# A nanobody against an Mrr-like domain

Acidic side chains, small nonpolar surfaces and exposed backbone lie side by side at this site. The chemical problem is to cover the nonpolar parts while offering partners to the polar groups that lose their water. The target is a bacterial restriction system protein containing an Mrr-like N-terminal domain, and the binder is a nanobody. All structures and binding effects described here come from prediction, and none is measured.

Target sequence: MNSKPNRITESKIGIAALRIMASRPSGEATVHRIKKEMPNYVNLTSEDREQSETRPNEEMWEQQVRNLKSHAATEGNIFCEGFADTPRKGVYKITTAGRSHLRGMGY

Starting nanobody: EVQLVESGGGLVQAGGSLRLSCAASGRTSSIYAMGWFRQAPGKERTFVARIIWGNGRTYYADSVKGRFTISRDNAKNTVYLQMNSLKPEDTAIYYCAARGFGGGFGTTYYWGQGTQVTVSS

Backbone model:
């Protein structure tokens, strides 16, 4: 296999994470809550649910949720774009720009 | 409309320094982030650095971390890119970019015309 075309992209995980944050009155969501709610916002395939290469008690899509923060300096990432912030450890918060971006996407 | 005007490009020897400036004008109150991209001949435009207006956080591409510093002057609506320890691989057209709120929905990009940086070996 030369590729895994049936895995969700980090970009789609990022947009879903923003939607989860926006659903909270405070605009904040813990990483735990984002993982818990993620399946309600995205279509996860059997490939997404395979065991993580680096964390055997996690599925691959859960690794992608953690990757949102670890890849914060990557262009397009929700933190790099200014759509979300990290007010404290384990918590993400949508910004005004993030809410505007979601609205432009139709959410 | 937002207009971006870059300055400060030029020819510099490897190991040298340059400081790029980008002044924003027009409806600048809609801007929430500014930054820099670069495009080498025959390559895709790639991210260099960004600064977020609201919280001051900065982000850098891995290839420039520790050598480049983005900063801002809110009173002048201007961002700067201090480029130190320049390498021939940094040779590119550098584009200023701004992110702003769209006219009713979403966000949008504004782009400058670019300024050439050439680093000789």
């Amino acid at each position: 296999m030369n590729s895994k075309p049936n895995r969700i992209t980090e970009s789609k995980i990022g947009i879903a994470a923003l939607r989860i944050m926006a659903s909270r009155p405070s605009g904040e969501a813990t990483v735990h809550r984002i993982k818990k709610e993620m399946p309600n916002y995205v279509n996860l395939t059997s490939e997404d649910r395979e065991q993580s290469e680096t964390r055997p008690n996690e599925e691959m899509w859960e690794q992608q949720v953690r990757n949102l923060k670890s890849h914060a300096a990557t262009e397009g990432n929700i933190f790099c774009e200014g759509f979300a912030d990290t007010p404290r450890k384990g918590v993400y918060k949508i910004t005004t720009a993030g809410r505007s971006h979601l609205r432009g996407m139709g959410y | 409309e937002v207009q971006l005007v870059e300055s400060g490009g030029g020819l510099v020897q490897a190991g040298g320094s340059l400081r790029l400036s980008c002044a924003a004008s027009g409806r600048t109150s809609s801007i929430y982030a500014m930054g820099w991209f670069r495009q080498a001949p025959g390559k895709e435009r790639t991210f260099v650095a960004r600064i977020i207006w609201g919280n001051g956080r900065t982000y850098y591409a891995d290839s420039v971390k520790g050598r480049f510093t983005i900063s801002r002057d809110n009173a002048k609506n201007t961002v700067y890119l201090q480029m130190n320890s320049l390498k021939p691989e940094d040779t590119a057209i550098y584009y200023c970019a701004a992110r702003g709120f769209g006219g009713g929905f979403g966000t949008t990009y504004y782009w400058g015309q670019g300024t050439q940086v050439t680093v000789s070996s």

Residues are numbered sequentially along each chain, without an antibody numbering scheme. Every mutation is in the binder, and each candidate is built on the best design so far and compared with it.

## The acidic side of the site

What does N55T in CDR2 do? The candidate is predicted to bind much worse. The binder's N55 hydrogen-bonds to the target's D85, whereas with threonine no reliable complex emerges. Threonine can also donate a hydrogen bond, but it is shorter and branches next to the backbone, so it may be unable to meet the carboxylate in the same way.

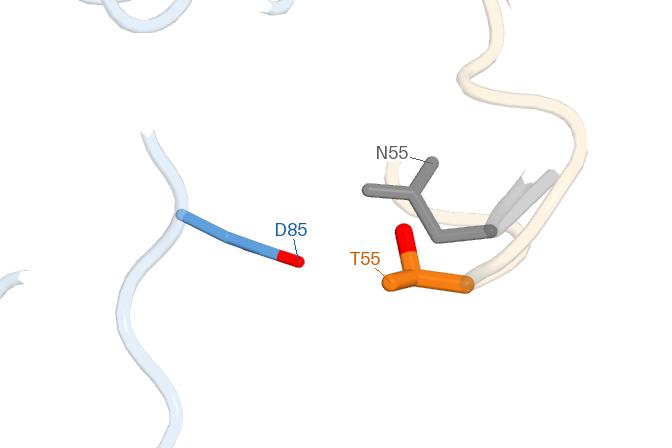
N55T beside the target's D85, with the old side chain in gray, the new one in orange and target residues in blue. Here and below, any dashes link polar atoms that lie close in one sampled model; the description keeps to bonds found in a majority of the models.

How does R99K in CDR3 compare? It comes out ahead in the prediction. Arginine forms a salt bridge with the target's E81, and lysine keeps that bridge while adding a hydrogen bond to the E81 backbone. Its compact charged tip may fit this spot more easily than arginine's broad one. R99K is carried forward into the best design so far.

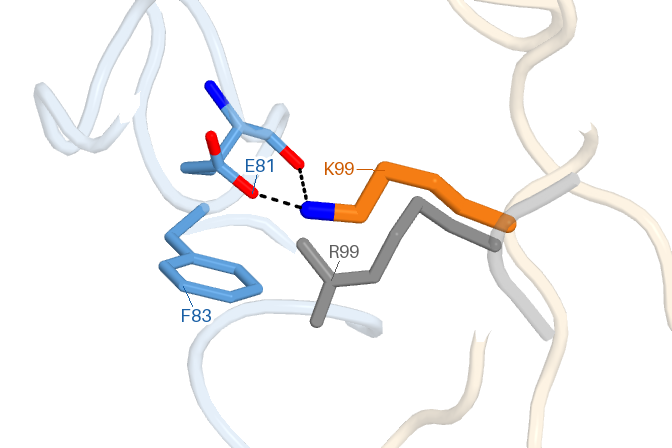
R99K with the target's E81 and F83.

## The surface around C80

What happens when Y59M in CDR2 is combined with Y109H in CDR3? The modelled interface deteriorates sharply. The binder's Y59 lies against the target's A72, A73, F79 and C80 and hydrogen-bonds to the F79 backbone, while its Y109 hydrogen-bonds to the target's E75. Methionine lacks both ring and hydroxyl, and histidine has less reach than tyrosine. The candidate has no dependable placement on the target, and either mutation could be responsible.

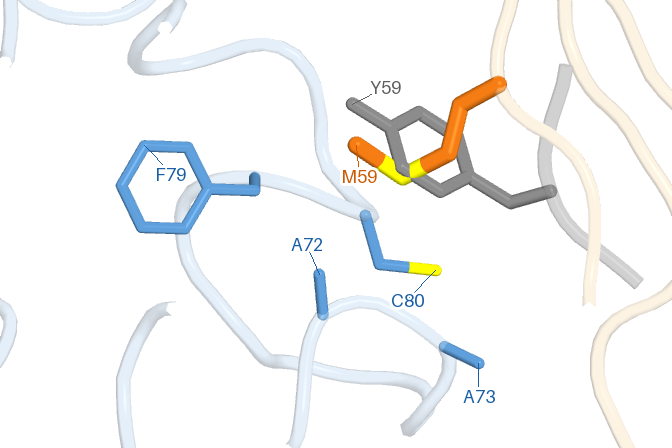
Y59M with the target's A72, A73, F79 and C80.

What about I52V, one carbon smaller, in CDR2? This is a far poorer predicted binder. The binder's I52 only grazes the target's C80 and G82, yet the valine version cannot be placed with confidence. Such light contacts do not explain the loss, although isoleucine may support the shape of CDR2.

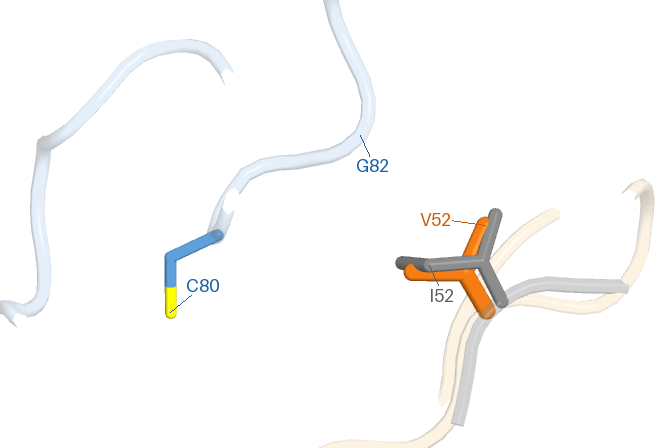
I52V near the target's C80 and G82.

## Along CDR3 and CDR2

How do G104P and F105K fare together in CDR3? The pair is predicted to bind better. The binder's glycine has no lasting contact, and the proline just brushes the target's own G104. At position 105, phenylalanine's packing against the target's R103 gives way to a hydrogen bond from the lysine's backbone to the target's H101. The binder's G106 also loses its backbone-to-backbone bond with the target's S100.

Proline may stiffen the loop, and lysine may suit a partly exposed position, but neither can be credited separately. Both join R99K in the best design so far.

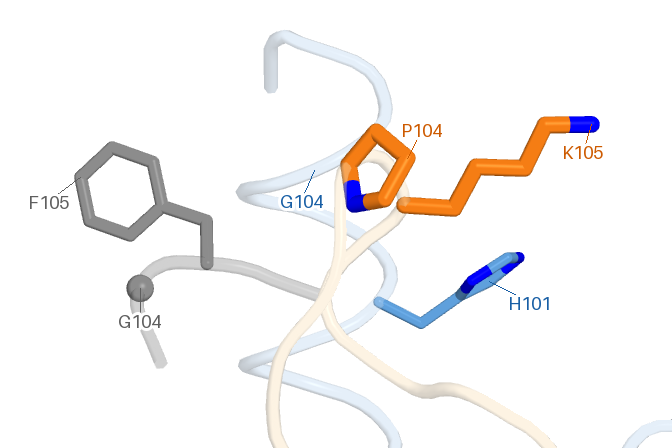
G104P and F105K near the target's H101 and G104, with the old binder laid onto the new pose.

Where does R50K in CDR2, paired with P104D in CDR3, leave the design? It falls far behind in the prediction, with no convincing bound arrangement. The binder's R50 both hydrogen-bonds to the backbone of the target's C80 and forms a salt bridge with E81, a double task that lysine may struggle to perform. Aspartate, meanwhile, removes proline's constraint and puts a negative charge where there was only faint contact with the target's G104. The two effects cannot be separated.

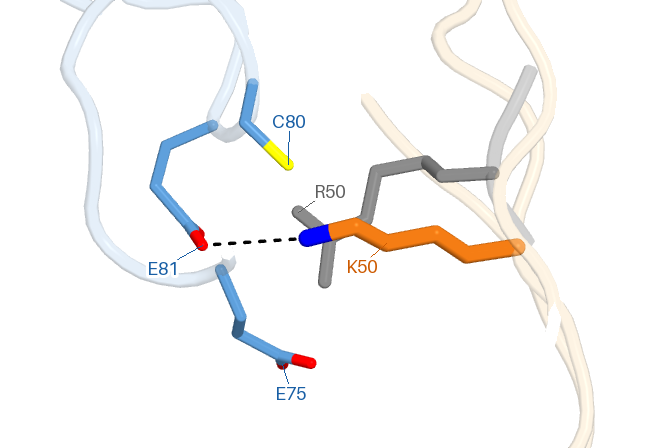
R50K with the target's E75, C80 and E81.

What comes of Y59I in CDR2 with G106R in CDR3? Predicted binding is much worse. Of tyrosine's four target partners, isoleucine keeps only A73, and the bond to the F79 backbone goes. Arginine at 106 hardly meets the target's S100, to which the glycine backbone was hydrogen-bonded.

Nearby, the binder's R57 trades its bond to the target's T86 backbone for bonds to the F79 and A84 backbones, and both it and N55 stop packing against D85. The binder's K105 gains contact with the target's R103. These new contacts apparently fail to make up for the losses.

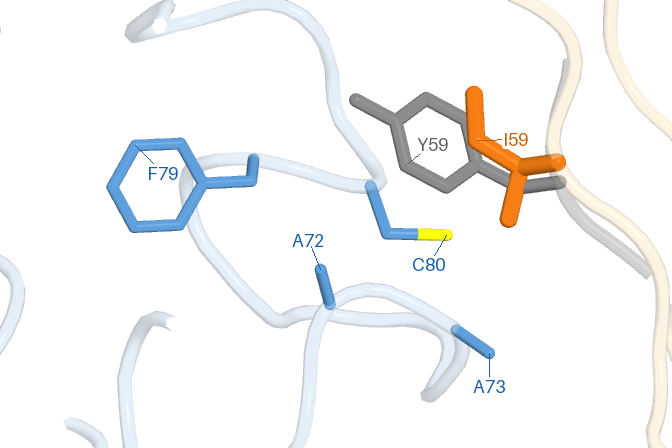
Y59I with the target's A72, A73, F79 and C80.

What is the effect of T107I in CDR3? The modelled interface deteriorates badly. Threonine sits lightly against the target's F83, A97, S100 and H101, while isoleucine settles on H101 alone. The binder's K105 loses its backbone bond to H101, and its N55 and R57 no longer pack against the target's D85. The larger side chain may act as a wedge, making one closer contact at the expense of several others.

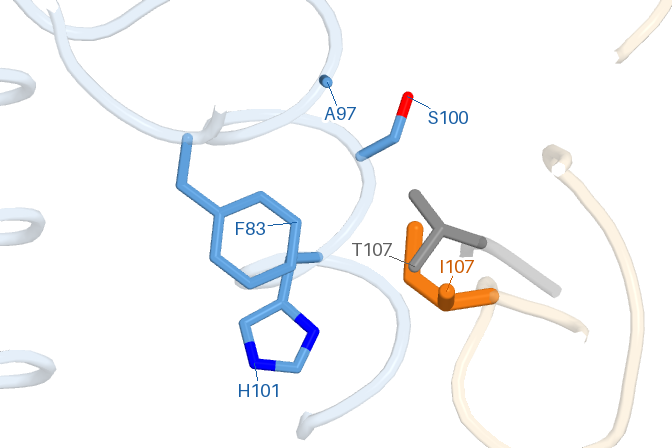
T107I among the target's F83, A97, S100 and H101.

How does K105Q in CDR3 turn out? It is a poorer predicted binder. Glutamine keeps the backbone hydrogen bond to the target's H101, and the binder's K99 even regains a bond to the target's E81 backbone that the best design so far lacks. The contacts therefore do not explain the decline. Lysine's positive charge might help over a longer range near this acidic site.

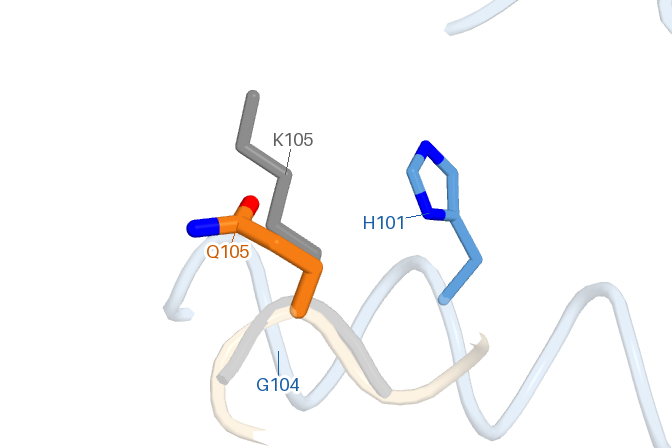
K105Q near the target's H101 and G104.

What follows from F101N in CDR3? The candidate comes out far behind in the prediction. The binder's phenylalanine covers T96, A97 and S100 on a target helix, and with asparagine the prediction finds no trustworthy complex. A small polar amide is probably a poor cover for the methyl groups of the target's T96 and A97.

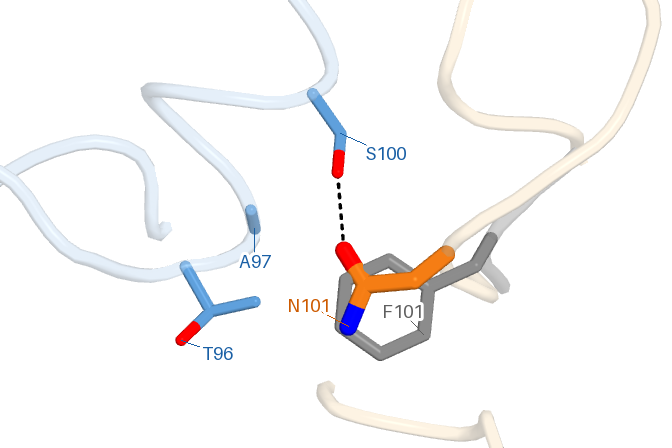
F101N with the target's T96, A97 and S100.

How do I52L and R57G act together in CDR2? They are predicted to bind much worse, and the binder shifts on the target. Leucine rests against the target's E81, in place of isoleucine's slight contact with C80 and G82. Glycine retains none of R57's interactions, which are packing and a salt bridge with the target's D85 and a hydrogen bond to the T86 backbone.

The binder's R50 also loses its salt bridge to E81, and its N55 lets go of D85. Removing arginine is a plausible cause, but the change of shape at position 52 may contribute.

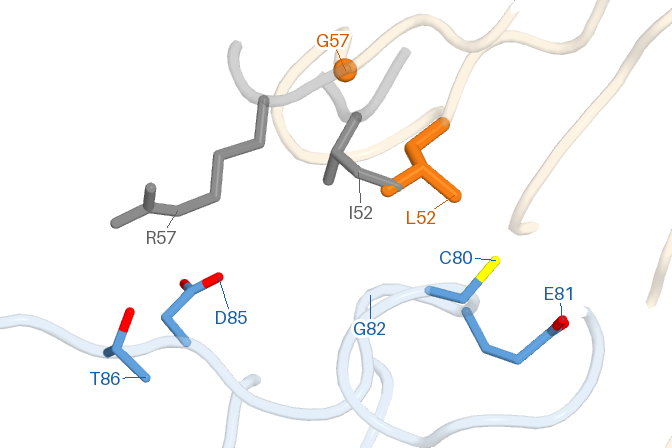
I52L and R57G with the target's C80, E81, G82, D85 and T86.

What results from Y59F in CDR2 plus G106A in CDR3? The combination is a far poorer predicted binder. Phenylalanine preserves the packing against the target's A72, A73, F79 and C80, but has no hydroxyl for the F79 backbone. Alanine loses glycine's hydrogen bond to the target's S100.

The binder's K105 exchanges its bond to the target's H101 for a backbone-to-backbone bond with the target's G104, and its N55 stops packing against D85. The missing hydroxyl, the added methyl group or both may be at fault.

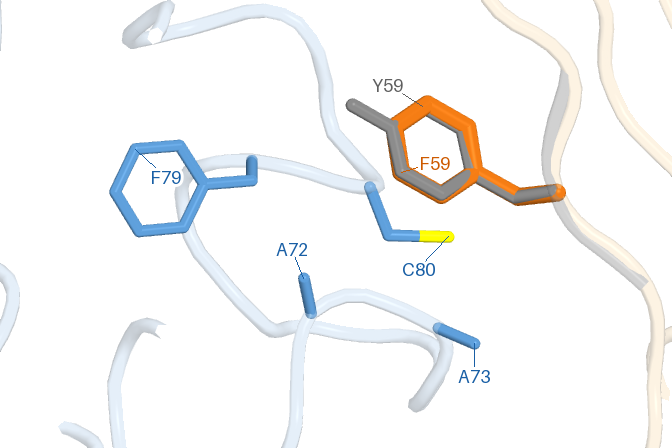
Y59F with the target's A72, A73, F79 and C80.

## CDR1 and the neighbouring loops

What does Y32R in CDR1 bring? The modelled interface deteriorates severely. The binder's Y32 rests on the target's A97, and the arginine version has no well-defined binding position. Although the site carries acids, a flexible charged chain seems a poor replacement for a ring lying on alanine.

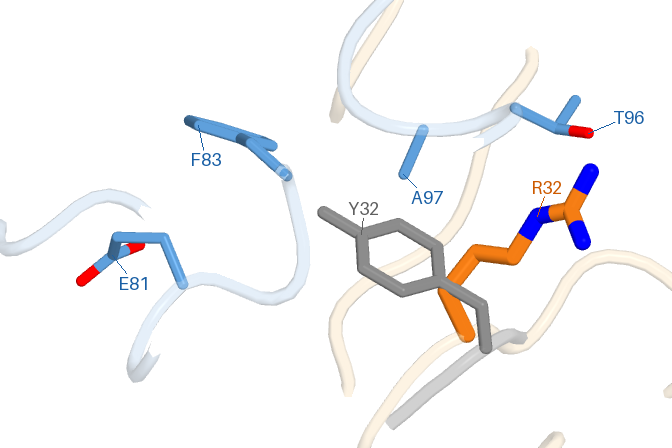
Y32R with the target's E81, F83, T96 and A97, the variant laid onto the earlier design's pose.

And Y32G at the same position? It is predicted to bind far worse, again without a credible complex. Glycine removes the side chain that covers the target's A97 and may loosen CDR1. Since it adds no charge, the result suggests that losing tyrosine is costly in itself.

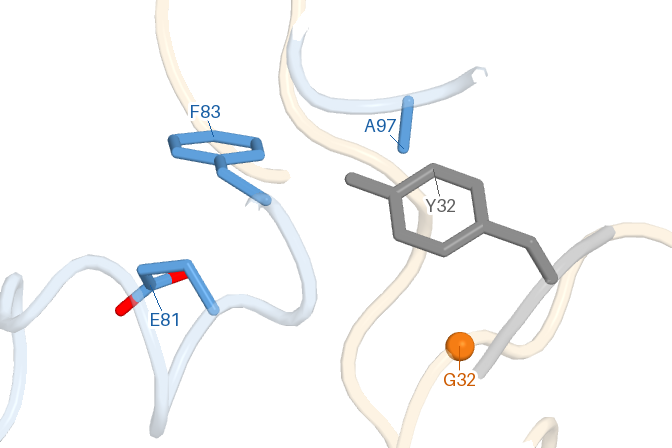
Y32G with the target's E81, F83 and A97.

How does Y59Q in CDR2 perform? It ends up far behind in the prediction. Tyrosine's broad contact and its bond to the target's F79 backbone shrink to a glancing touch on C80, and the binder moves. Its Y32 leaves the target's A97 for E81 and F83, while framework residues F37 and F47 lose contact with the target's E75 and C80, respectively. This single mutation suggests that Y59 helps set the orientation of the whole nanobody.

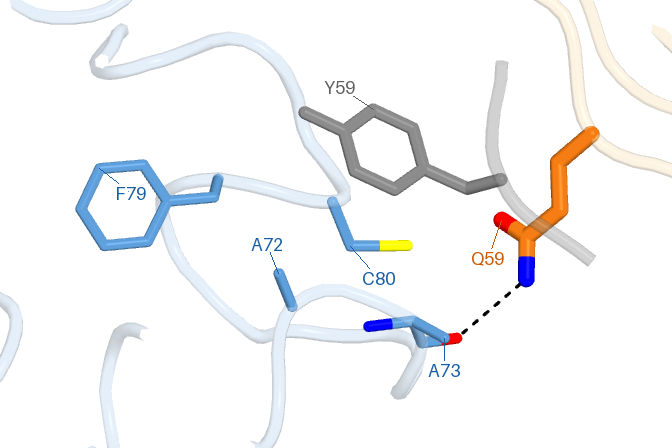
Y59Q with the target's A72, A73, F79 and C80.

What happens with K99S in CDR3? Predicted binding becomes much worse, and the position of the binder is uncertain. Lysine lies along the target's E81 and forms a salt bridge with it, whereas serine is short and neutral. Arginine also makes this bridge, so a long, positively charged side chain appears to be what the position needs.

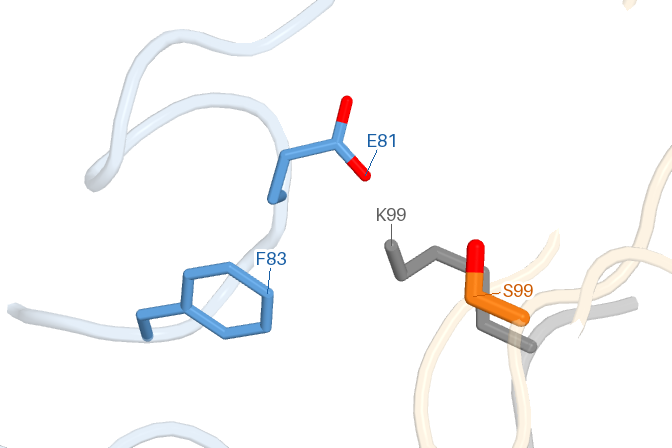
K99S with the target's E81 and F83.

Where do Y32Q in CDR1 and G106E in CDR3 lead? They give a much poorer predicted binder, with no reliable model of the complex. Glutamine removes the ring from the target's A97, and glutamate adds bulk and charge where the glycine backbone bonds to the target's S100. The result agrees with the other replacements of Y32, but says little about G106E alone.

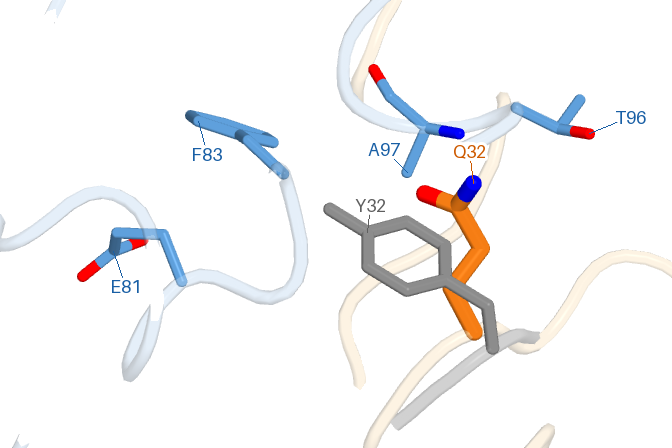
Y32Q with the target's E81, F83, T96 and A97, the variant laid onto the earlier design's pose.

What does F101I in CDR3 do? The modelled interface improves. Isoleucine keeps phenylalanine's packing against the target's T96 and A97 but gives up S100. The binder's Y32 gains contact with the target's G82 and its R57 gains a hydrogen bond to T86, while its K105 loses the bond to H101.

Taken with the asparagine result, this suggests that the position needs a nonpolar side chain but not an aromatic one, and that a compact one may let the other loops settle closer. F101I is carried forward.

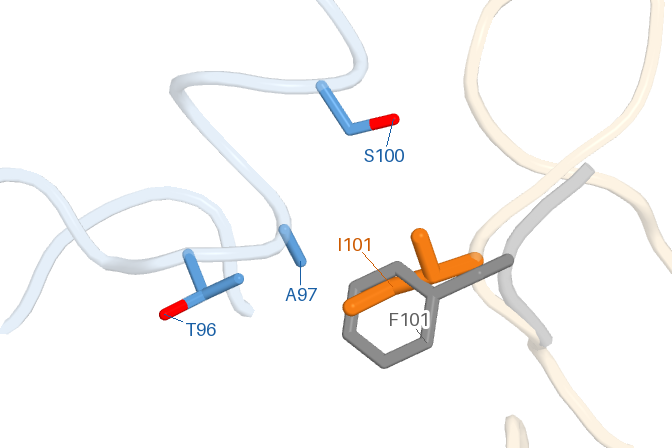
F101I with the target's T96, A97 and S100.

## What this target wants from a binder

The best design overall carries R99K, F101I, G104P and F105K. It is predicted to bind far better than the starting nanobody, and its interface is modelled with confidence.

Final nanobody: EVQLVESGGGLVQAGGSLRLSCAASGRTSSIYAMGWFRQAPGKERTFVARIIWGNGRTYYADSVKGRFTISRDNAKNTVYLQMNSLKPEDTAIYYCAAKGIGGPKGTTYYWGQGTQVTVSS

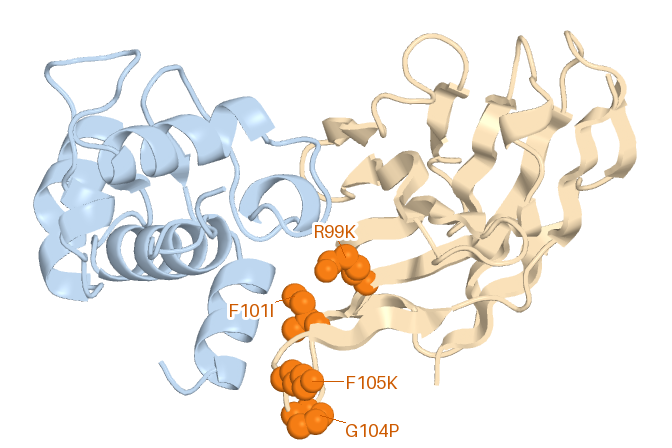
The whole final complex, with the target in pale blue, the binder in pale orange and the side chains that differ from the start as orange spheres.

The predictions favor long, positively charged side chains and hydrogen-bond donors opposite the target's acids. The binder's R50 and K99 pair with the target's E81, with lysine preferred over arginine at 99. The binder's N55 and R57 hold the target's D85, and R57 also reaches T86. Mutations at 50 and 57 appear only in pairs, so the case for arginine there rests mainly on its contacts.

For the less polar surfaces, the predictions favor binder tyrosines at 59, over the target's A72, A73, F79 and C80, and at 32, over G82 and A97. Isoleucine at 101 suits the target's T96 and A97. Framework residues F37 and F47, which are never varied, rest against the target's E75, and F47 also meets C80.

Elsewhere in the binder, the predictions favor the P104 and K105 pair, isoleucine at 52 and a small threonine at 107. Glycine at 106 keeps a backbone bond to the target's S100, though its replacements are never tested alone. The changes to avoid, on these predictions, are removing the rings at 32 and 59, shortening the partners of the acids, putting a polar side chain at 101 and adding bulk at 107.